# Reading a nanobody interface on an Asp23/Gls24 family protein

The target is an Asp23/Gls24 family envelope stress response protein from Bacillota, or possibly one domain of it.

Target sequence: MSEKQILNKISEEIIAMSASRAVLGVPGVNHLSDNLIEKIVGKDSPAKGIKVSKEKDKISIDVFVVVDYGVKIPQLAWDIQTTVKEHVLKIINVKVSAVNIHVQGVSLPKKFRRNDE

Starting nanobody (VHH): EVQLVESGGGLVQPGGSLRLSCAASGRTDSTIIMGWFRQAPGQEREFVALIVLRLEYTDYSDSAKGRFTISRDNAKNTVYLQMNSLKPEDTGVYFCAAIQFDGGIRTYWGQGTQVTVSS

Predicted structure:
């Protein structure tokens, strides 16, 4: 692996981790969910449920989330997009061109889940 | 425009310890990542450890994990690599790197410090 390839891989890992922390700070996000394809490909992903794509000088982030029951998904998606773009720019000085939100599921509150007893 | 000066290298017996220092000067406020790379003669420069300054996140190569610790002193703009349980395979020139994101990846390198692990 060339020095340039190592540095590019490191940068993608750091972007993904910064985005992950931003997502998990947004009220209404339950947890980040893996895209199964990312789980199969080689070494561990730098951050679960985050895919960083670079095309020329444009950076896009795909976010795979499970959300809390009762959230307004369009509002939550907007909040995630805004928070990720702001956090990644502020913390690591990276301009993100697009943040795509993929809702993988909804987490039910414990009071709605029956215990199997 | 970041200058990096490594120090703390030397000769040490197998199982010994060294602490490397990397002092950064110049425009350090744009630096996002600091790290250590090493190079043995005839080999490519390889990753050892990194620290993301604003996220307090560290990562290590497989060979460094469990034996090396990267840390920093913000007051002195200095990053350290504590190397424990050193092996002959750790011999090489250790380079400090400062990495900035500025529309792309910009990397600044120090001059390197020699670490030799030998009986």
């Amino acid at each position: 692996m060339s020095e340039k390839q190592i540095l590019n891989k490191i940068s993608e890992e750091i972007i993904a981790m910064s985005a992950s922390r931003a997502v998990l700070g947004v009220p209404g996000v339950n947890h980040l969910s893996d895209n199964l394809i990312e789980k199969i490909v080689g070494k561990d992903s730098p951050a679960k449920g985050i895919k960083v794509s670079k095309e020329k000088d444009k950076i896009s982030i795909d976010v795979f989330v499970v959300v809390d029951y009762g959230v307004k998904i369009p509002q939550l998606a907007w909040d995630i997009q805004t928070t990720v773009k702001e956090h990644v720019l502020k913390i690591i000085n990276v301009k993100v061109s697009a943040v795509n939100i993929h809702v993988q599921g909804v987490s039910l509150p414990k009071k709605f889940r029956r215990n199997d007893e | 425009e970041v200058q990096l000066v490594e120090s703390g290298g030397g000769l040490v017996q197998p199982g010994g310890s060294l602490r490397l220092s990397c002092a950064a000067s110049g425009r350090t406020d744009s630096t996002i990542i600091m790290g250590w790379f090493r190079q043995a003669p005839g080999q490519e420069r390889e990753f050892v450890a990194l620290i993301v300054l604003r996220l307090e996140y560290t990562d290590y190569s497989d060979s460094a994990k469990g034996r090396f610790t990267i840390s920093r002193d913000n007051a002195k703009n200095t990053v350290y690599l504590q190397m424990n349980s050193l092996k002959p395979e750790d011999t090489g020139v250790y380079f400090c790197a400062a990495i900035q994101f500025d529309g792309g990846i910009r990397t600044y390198w120090g001059q390197g410090t020699q670490v030799t692990v030998s009986s």

Both chains are numbered sequentially, without an antibody numbering scheme. The site centers on the target's N-terminal helix, from E3 to R21, together with I91 and I92 of another helix and the adjoining loop residues N93 and V94.

All structures and binding changes here are computed by a model, not measured. Each variant is built on the baseline, the best design so far, and compared with it. Substitutions are always in the nanobody.

## Variant 1

What does L55I/D59I/I99T, spanning CDR2 and CDR3, do?

Prediction: Binding is computed to be much weaker, with no reliable pose. In the baseline, L55 lies against target S18, R21 and I91, and I99 against target L7. Branching nearer the backbone at 55 or adding polarity at 99 may spoil that fit, outweighing any relief from removing D59's negative charge beside target E13.

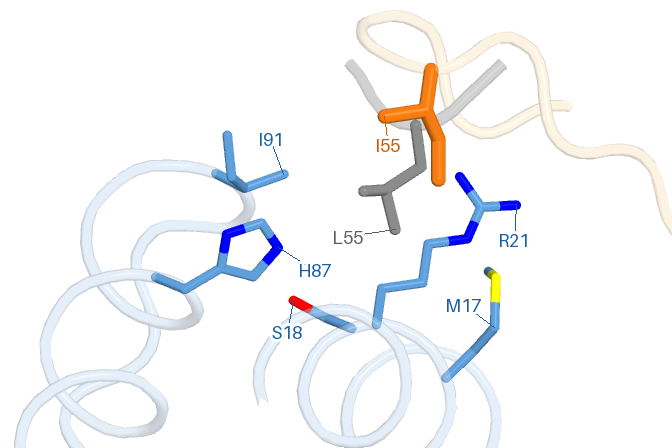
L55I overlaid on the baseline pose near target S18, R21 and I91, with the old side chain gray, the new one orange and target residues blue. Dashes in these pictures mark polar contacts in a single prediction; only those that persist from model to model count as bonds in the text.

## Variant 2

How does I33K in CDR1 fare?

Prediction: Predicted affinity falls sharply, and the model cannot place the nanobody with confidence. I33 rests on target I14. Lysine probably brings a charge onto a hydrophobic surface that cannot compensate for the loss of surrounding water.

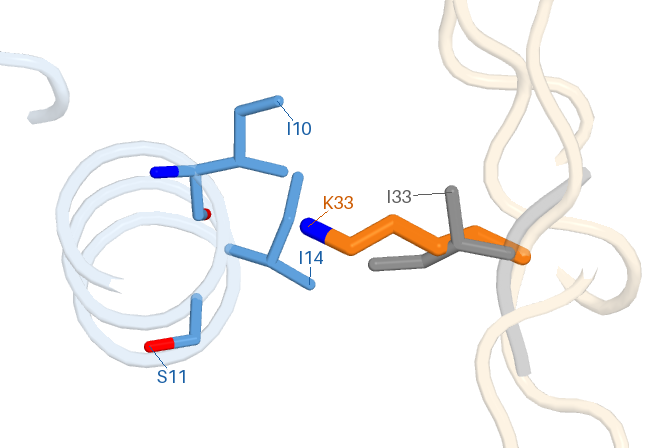
I33K overlaid on the baseline pose, with target I10, S11 and I14.

## Variant 3

What follows from G103S in CDR3?

Prediction: The variant underperforms in silico. Neither glycine nor serine makes lasting contact with the target, so the contacts do not explain the loss.

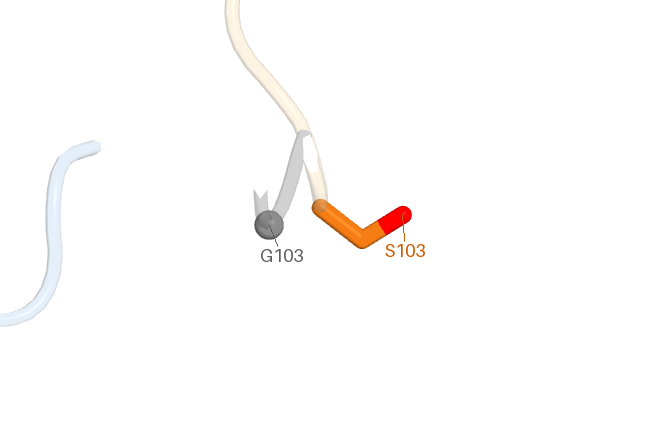
G103S, with no target residue near enough to draw.

## Variant 4

What is the effect of I32A in CDR1?

Prediction: Predicted binding is stronger, and I32A enters the baseline. Alanine still reaches target I92, suggesting that a methyl group suffices and isoleucine crowds the spot. The gain comes even though nanobody F37 leaves target I6, L55 leaves target S18, and R45 loses its salt bridge to target E3.

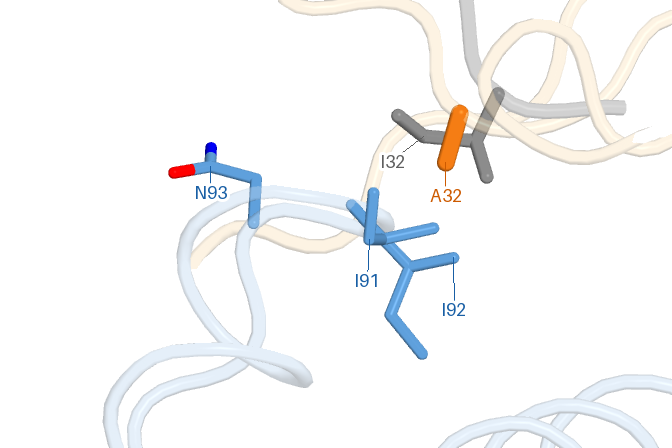
I32A beside target I91, I92 and N93.

## Variant 5

How does I33L/F101Y/T107W, in CDR1 and CDR3, compare?

Prediction: This is a far poorer predicted binder, lacking a dependable pose. Baseline F101 sits against target S11, I92 and V94, where tyrosine would add a hydroxyl to a largely nonpolar patch. Tryptophan adds considerable bulk where T107 grazes target L7, and leucine reshapes the contact with target I14. Any of these could be responsible.

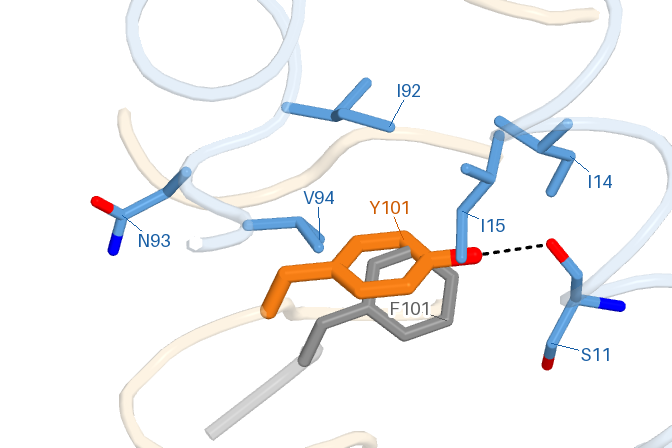
F101Y with target S11, I92, N93 and V94.

## Variant 6

What happens with S30G/A32L/V52I/G103F, spread over all three CDRs?

Prediction: The combination is computed to be strongly unfavorable, and no convincing pose emerges. Positions 30 and 103 have no stable target contacts in the baseline, whereas A32 meets target I92 and V52 meets target I14. Enlarging those two may overfill the interface, though neither change is isolated.

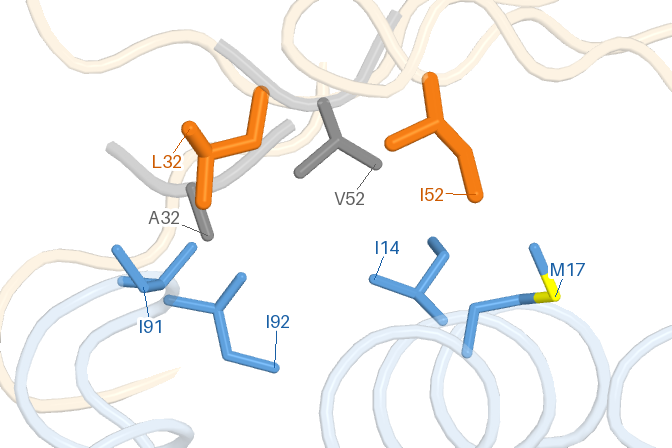
V52I and A32L near target I14, M17, I91 and I92.

## Variant 7

Where does L50F/G103Q/I105F, in CDR2 and CDR3, lead?

Prediction: Predicted affinity falls. F50 extends leucine's contact with target I10 to include I14, F105 trades target N8 for L7 while keeping S11, and Q103 stays off the target. The nanobody's R45 regains its salt bridge to target E3, but F101 loses its backbone hydrogen bond to target N93. The new rings may gain contact at the expense of fit elsewhere.

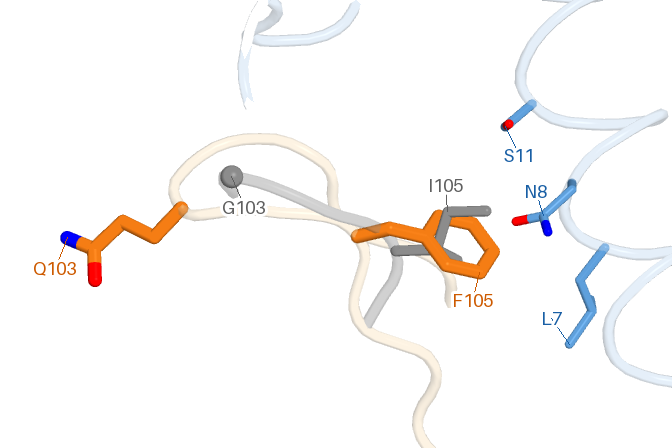
I105F and G103Q, with target L7, N8 and S11.

## Variant 8

What does T107S in CDR3 do?

Prediction: Predicted binding is weaker, which the contacts do not explain. Serine settles against target L7, which threonine only brushes. Nanobody R45 pairs with target E3, F101 reaches target I15, and D59 moves away from target E13. An interface can look richer without improving in the model.

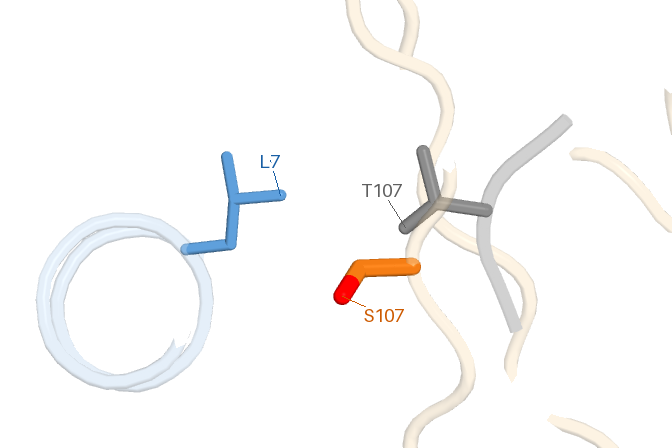
T107S beside target L7.

## Variant 9

How does G103L in CDR3 fare?

Prediction: Predicted affinity is essentially unchanged, so the baseline stays. Like glycine, leucine has no persistent target contact. A backbone hydrogen bond to target N93 is lost at nanobody F101 and gained at S30, possibly an even trade.

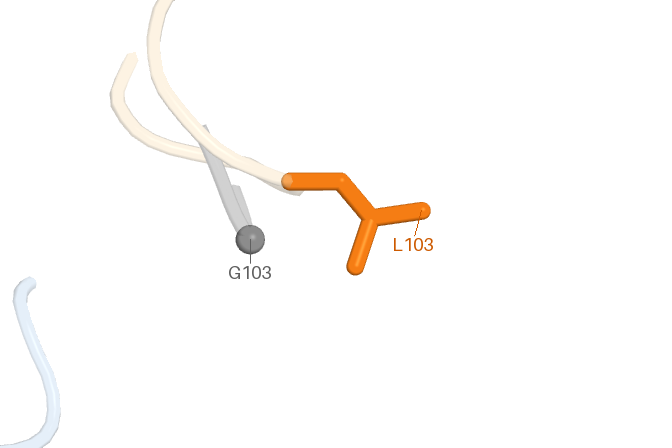
G103L, with no target residue within drawing range.

## Variant 10

What comes of L50F/V52F/R54Y/L55T, all in CDR2?

Prediction: The variant underperforms badly in silico and has no trustworthy pose. Baseline L50 and V52 cover target I10 and I14, R54 touches target I91 and hydrogen-bonds to the K90 backbone, and L55 meets target M17 and I91. Three new rings and a small polar threonine probably disrupt this closely fitted surface.

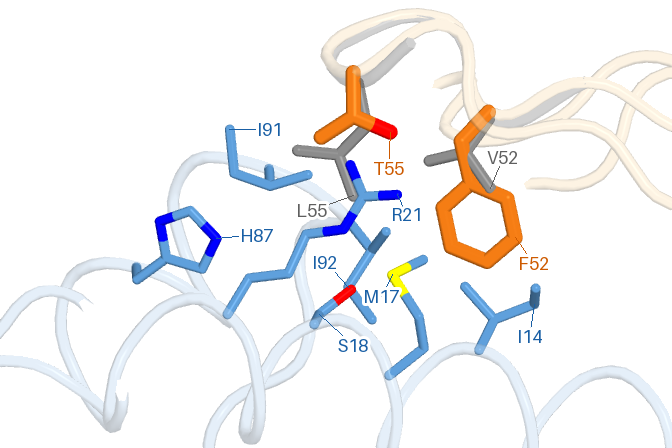
V52F and L55T overlaid on the baseline pose, with target I14, M17, R21 and I91.

## Variant 11

How does S30F/A32L/L55F/I105F, across the three CDRs, compare?

Prediction: Predicted binding is much weaker, and the pose is uncertain. Every substitution adds bulk. Baseline S30 has no regular partner, but A32 already touches target I92, L55 touches M17 and I91, and I105 touches N8 and S11. Crowding is plausible, although its location cannot be assigned.

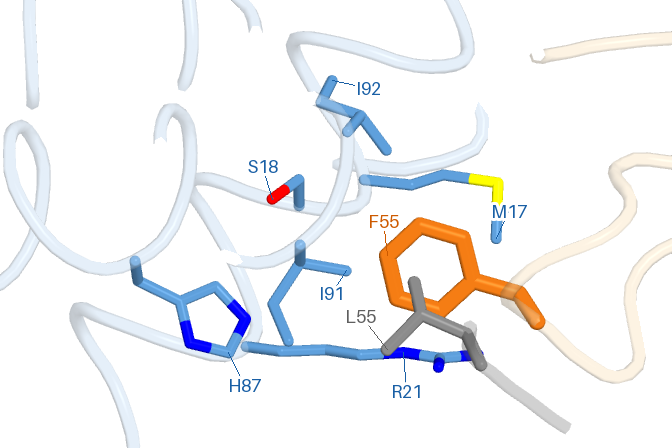
L55F among target M17, S18, R21 and I91.

## Variant 12

What is the effect of R54G/F101L/G103L, in CDR2 and CDR3?

Prediction: This is a better predicted binder, and all three substitutions join I32A in the baseline. G54 gives up arginine's hydrogen bond to the target K90 backbone and only grazes I91. L101 keeps target I92 and V94 but loses S11 and the backbone bond to N93. Meanwhile, nanobody L55 regains target S18 and D102 reaches target N93.

Smaller side chains may let the loops settle better. L103 remains off the target and was neutral alone, which points toward 54 or 101 without separating them.

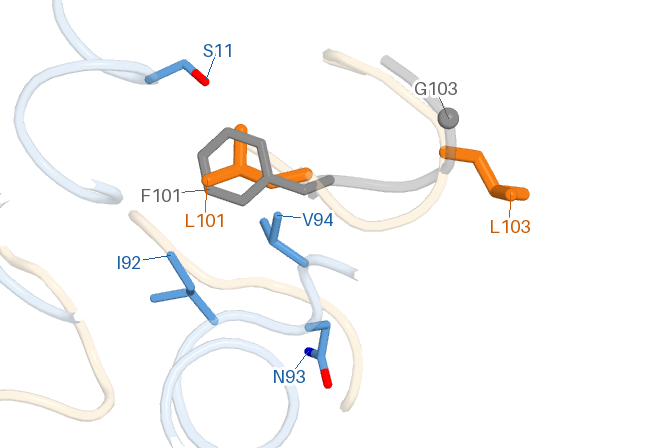
F101L and G103L, with target S11, I92, N93 and V94.

## Variant 13

What happens with A32V/I33V/L103G/T107V, in CDR1 and CDR3?

Prediction: The set is computed to be unfavorable. V32 and V33 keep target I92 and I14, respectively, G103 has no steady partner, and V107 sits more firmly on target L7. Nanobody E56 gains a backbone hydrogen bond to target R21, while I99 loses target L7. Renewed bulk at 32 or reduced coverage at 33 could contribute.

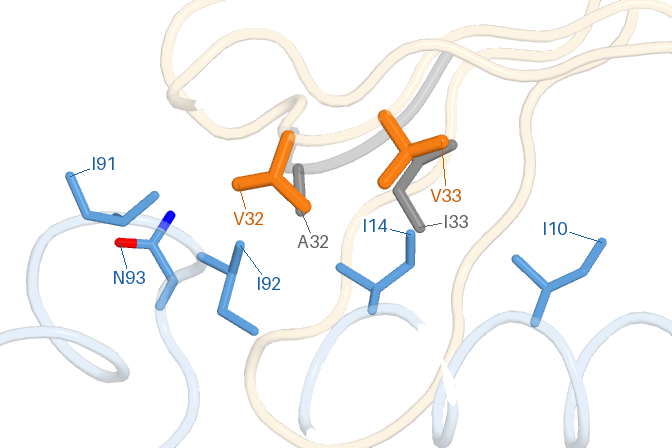
A32V and I33V near target I10, I14, I91 and I92.

## Variant 14

What does I105L in CDR3 do?

Prediction: Predicted affinity falls, although leucine touches the same target L7, N8 and S11 as isoleucine. Elsewhere, nanobody L101 reaches target I14, L103 meets target D57 and K58, and D102 loses target N93. These changes suggest a shift of CDR3, but do not clearly explain the decline.

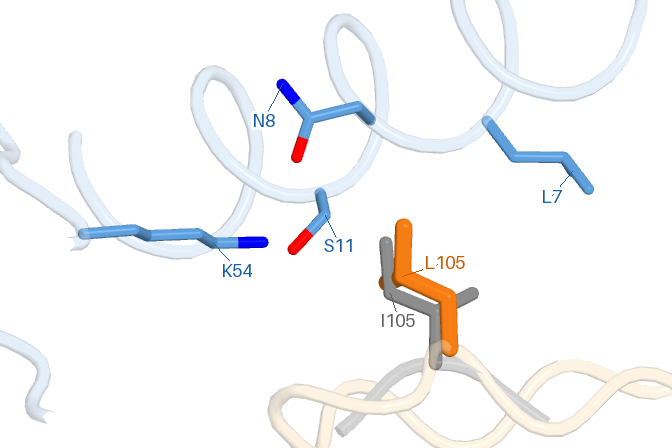
I105L with target L7, N8, S11 and K54.

## Variant 15

Where does L50F/V52I/G54N/L55F, within CDR2, lead?

Prediction: Predicted binding is far weaker, with no settled pose. Baseline L50 and V52 lie on target I10 and I14, and G54 skims I91. L55 contacts target S18 and I91 and makes a backbone hydrogen bond to R21. Enlarging all four may push CDR2 away from the target.

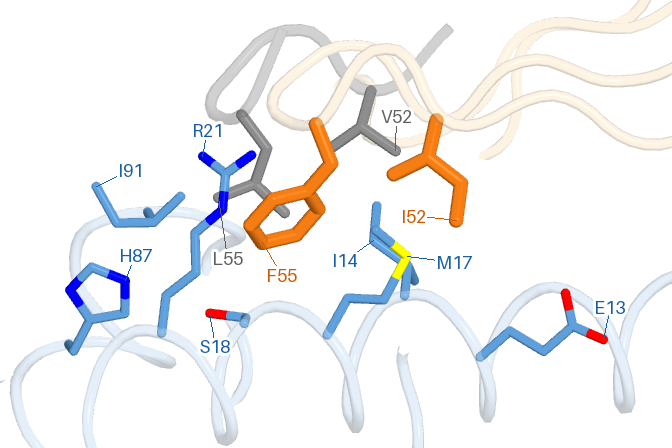
L55F and V52I near target I14, M17, S18, R21 and I91.

## Variant 16

How does S30G/A32L/I99V/L101F, in CDR1 and CDR3, fare?

Prediction: It underperforms heavily in silico, and its placement is unreliable. Baseline A32 and L101 both touch target I92, so enlarging them together may cause crowding. Valine also shortens the side chain facing target L7, and glycine alters a position with a backbone hydrogen bond to target N93. No single cause is established.

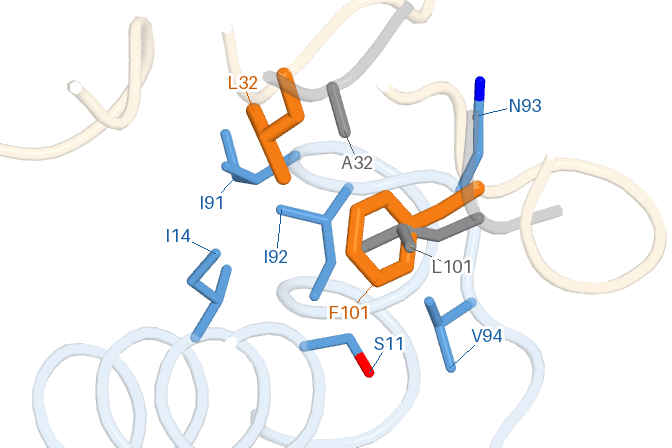
L101F and A32L around target I92, N93 and V94.

## Variant 17

What follows from S30G/L53P/I105L/T107V, across the three CDRs?

Prediction: Predicted affinity rises, and all four substitutions are kept. V107 rests on target L7, which threonine merely skimmed, and framework F37 joins it there. L105 holds target L7 and N8 but releases S11. G30 loses serine's backbone hydrogen bond and only brushes target N93, while position 53 stays off the target.

Better hydrophobic coverage of L7 or a proline-stiffened CDR2 may help. Yet I105L was unfavorable alone, and S30G and T107V appeared in poorer variants, so the credit belongs to the combination.

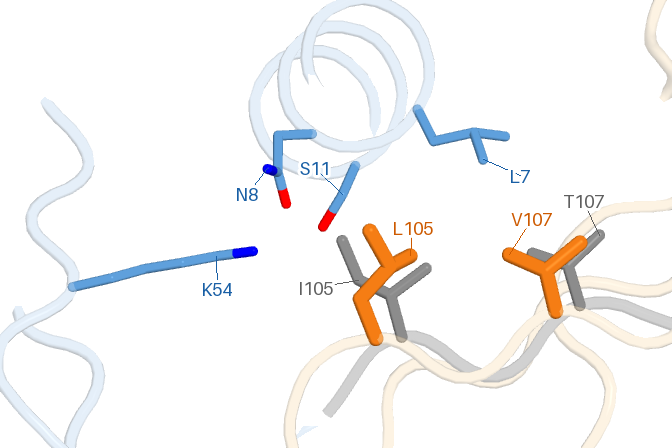
I105L and T107V near target L7, N8 and S11.

## The best design

Variant 17 is the best overall, carrying S30G/I32A/L53P/R54G/F101L/G103L/I105L/T107V. It is a far better predicted binder than the starting nanobody, and its modelled interface is confident.

Final sequence: EVQLVESGGGLVQPGGSLRLSCAASGRTDGTAIMGWFRQAPGQEREFVALIVPGLEYTDYSDSAKGRFTISRDNAKNTVYLQMNSLKPEDTGVYFCAAIQLDLGLRVYWGQGTQVTVSS

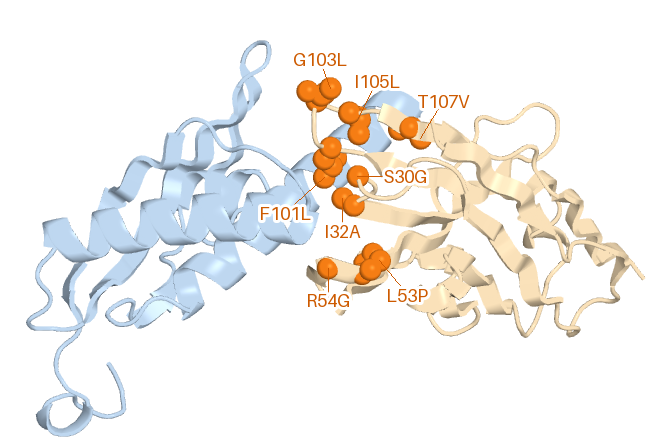
The whole final complex, with the target pale blue, the nanobody pale orange and side chains that differ from the start as orange spheres.

## What this target wants

The predictions favor a closely fitted hydrophobic surface along the target's N-terminal helix. Target L7 is covered by nanobody F37, I99, L105 and V107, target I10 by F47 and L50, and target I14 by I33, V52 and Y57. Nanobody L55 spans target M17, S18, R21 and I91, adding a backbone hydrogen bond to R21. The aliphatic positions here appear best served by valine, leucine or isoleucine, with exact shape depending on their neighbors.

Around target I91 to V94, the predictions favor modest size: alanine at nanobody 32 and, in combination, glycine at 54 and leucine at 101. At the other end, nanobody R45 and W109 meet target E3, although regaining the salt bridge does not guarantee a predicted gain. Nanobody D59 remains near target E13, and its replacement is never tested alone.

The clearest things to avoid are lysine at 33 and renewed bulk at 32. Serine at 103 or 107 is also computed to be unfavorable. Every variant with a new aromatic ring at 50, 52, 55 or 105 underperforms in silico, though always alongside other substitutions. Overall, the predictions favor fit over added bulk or extra contacts.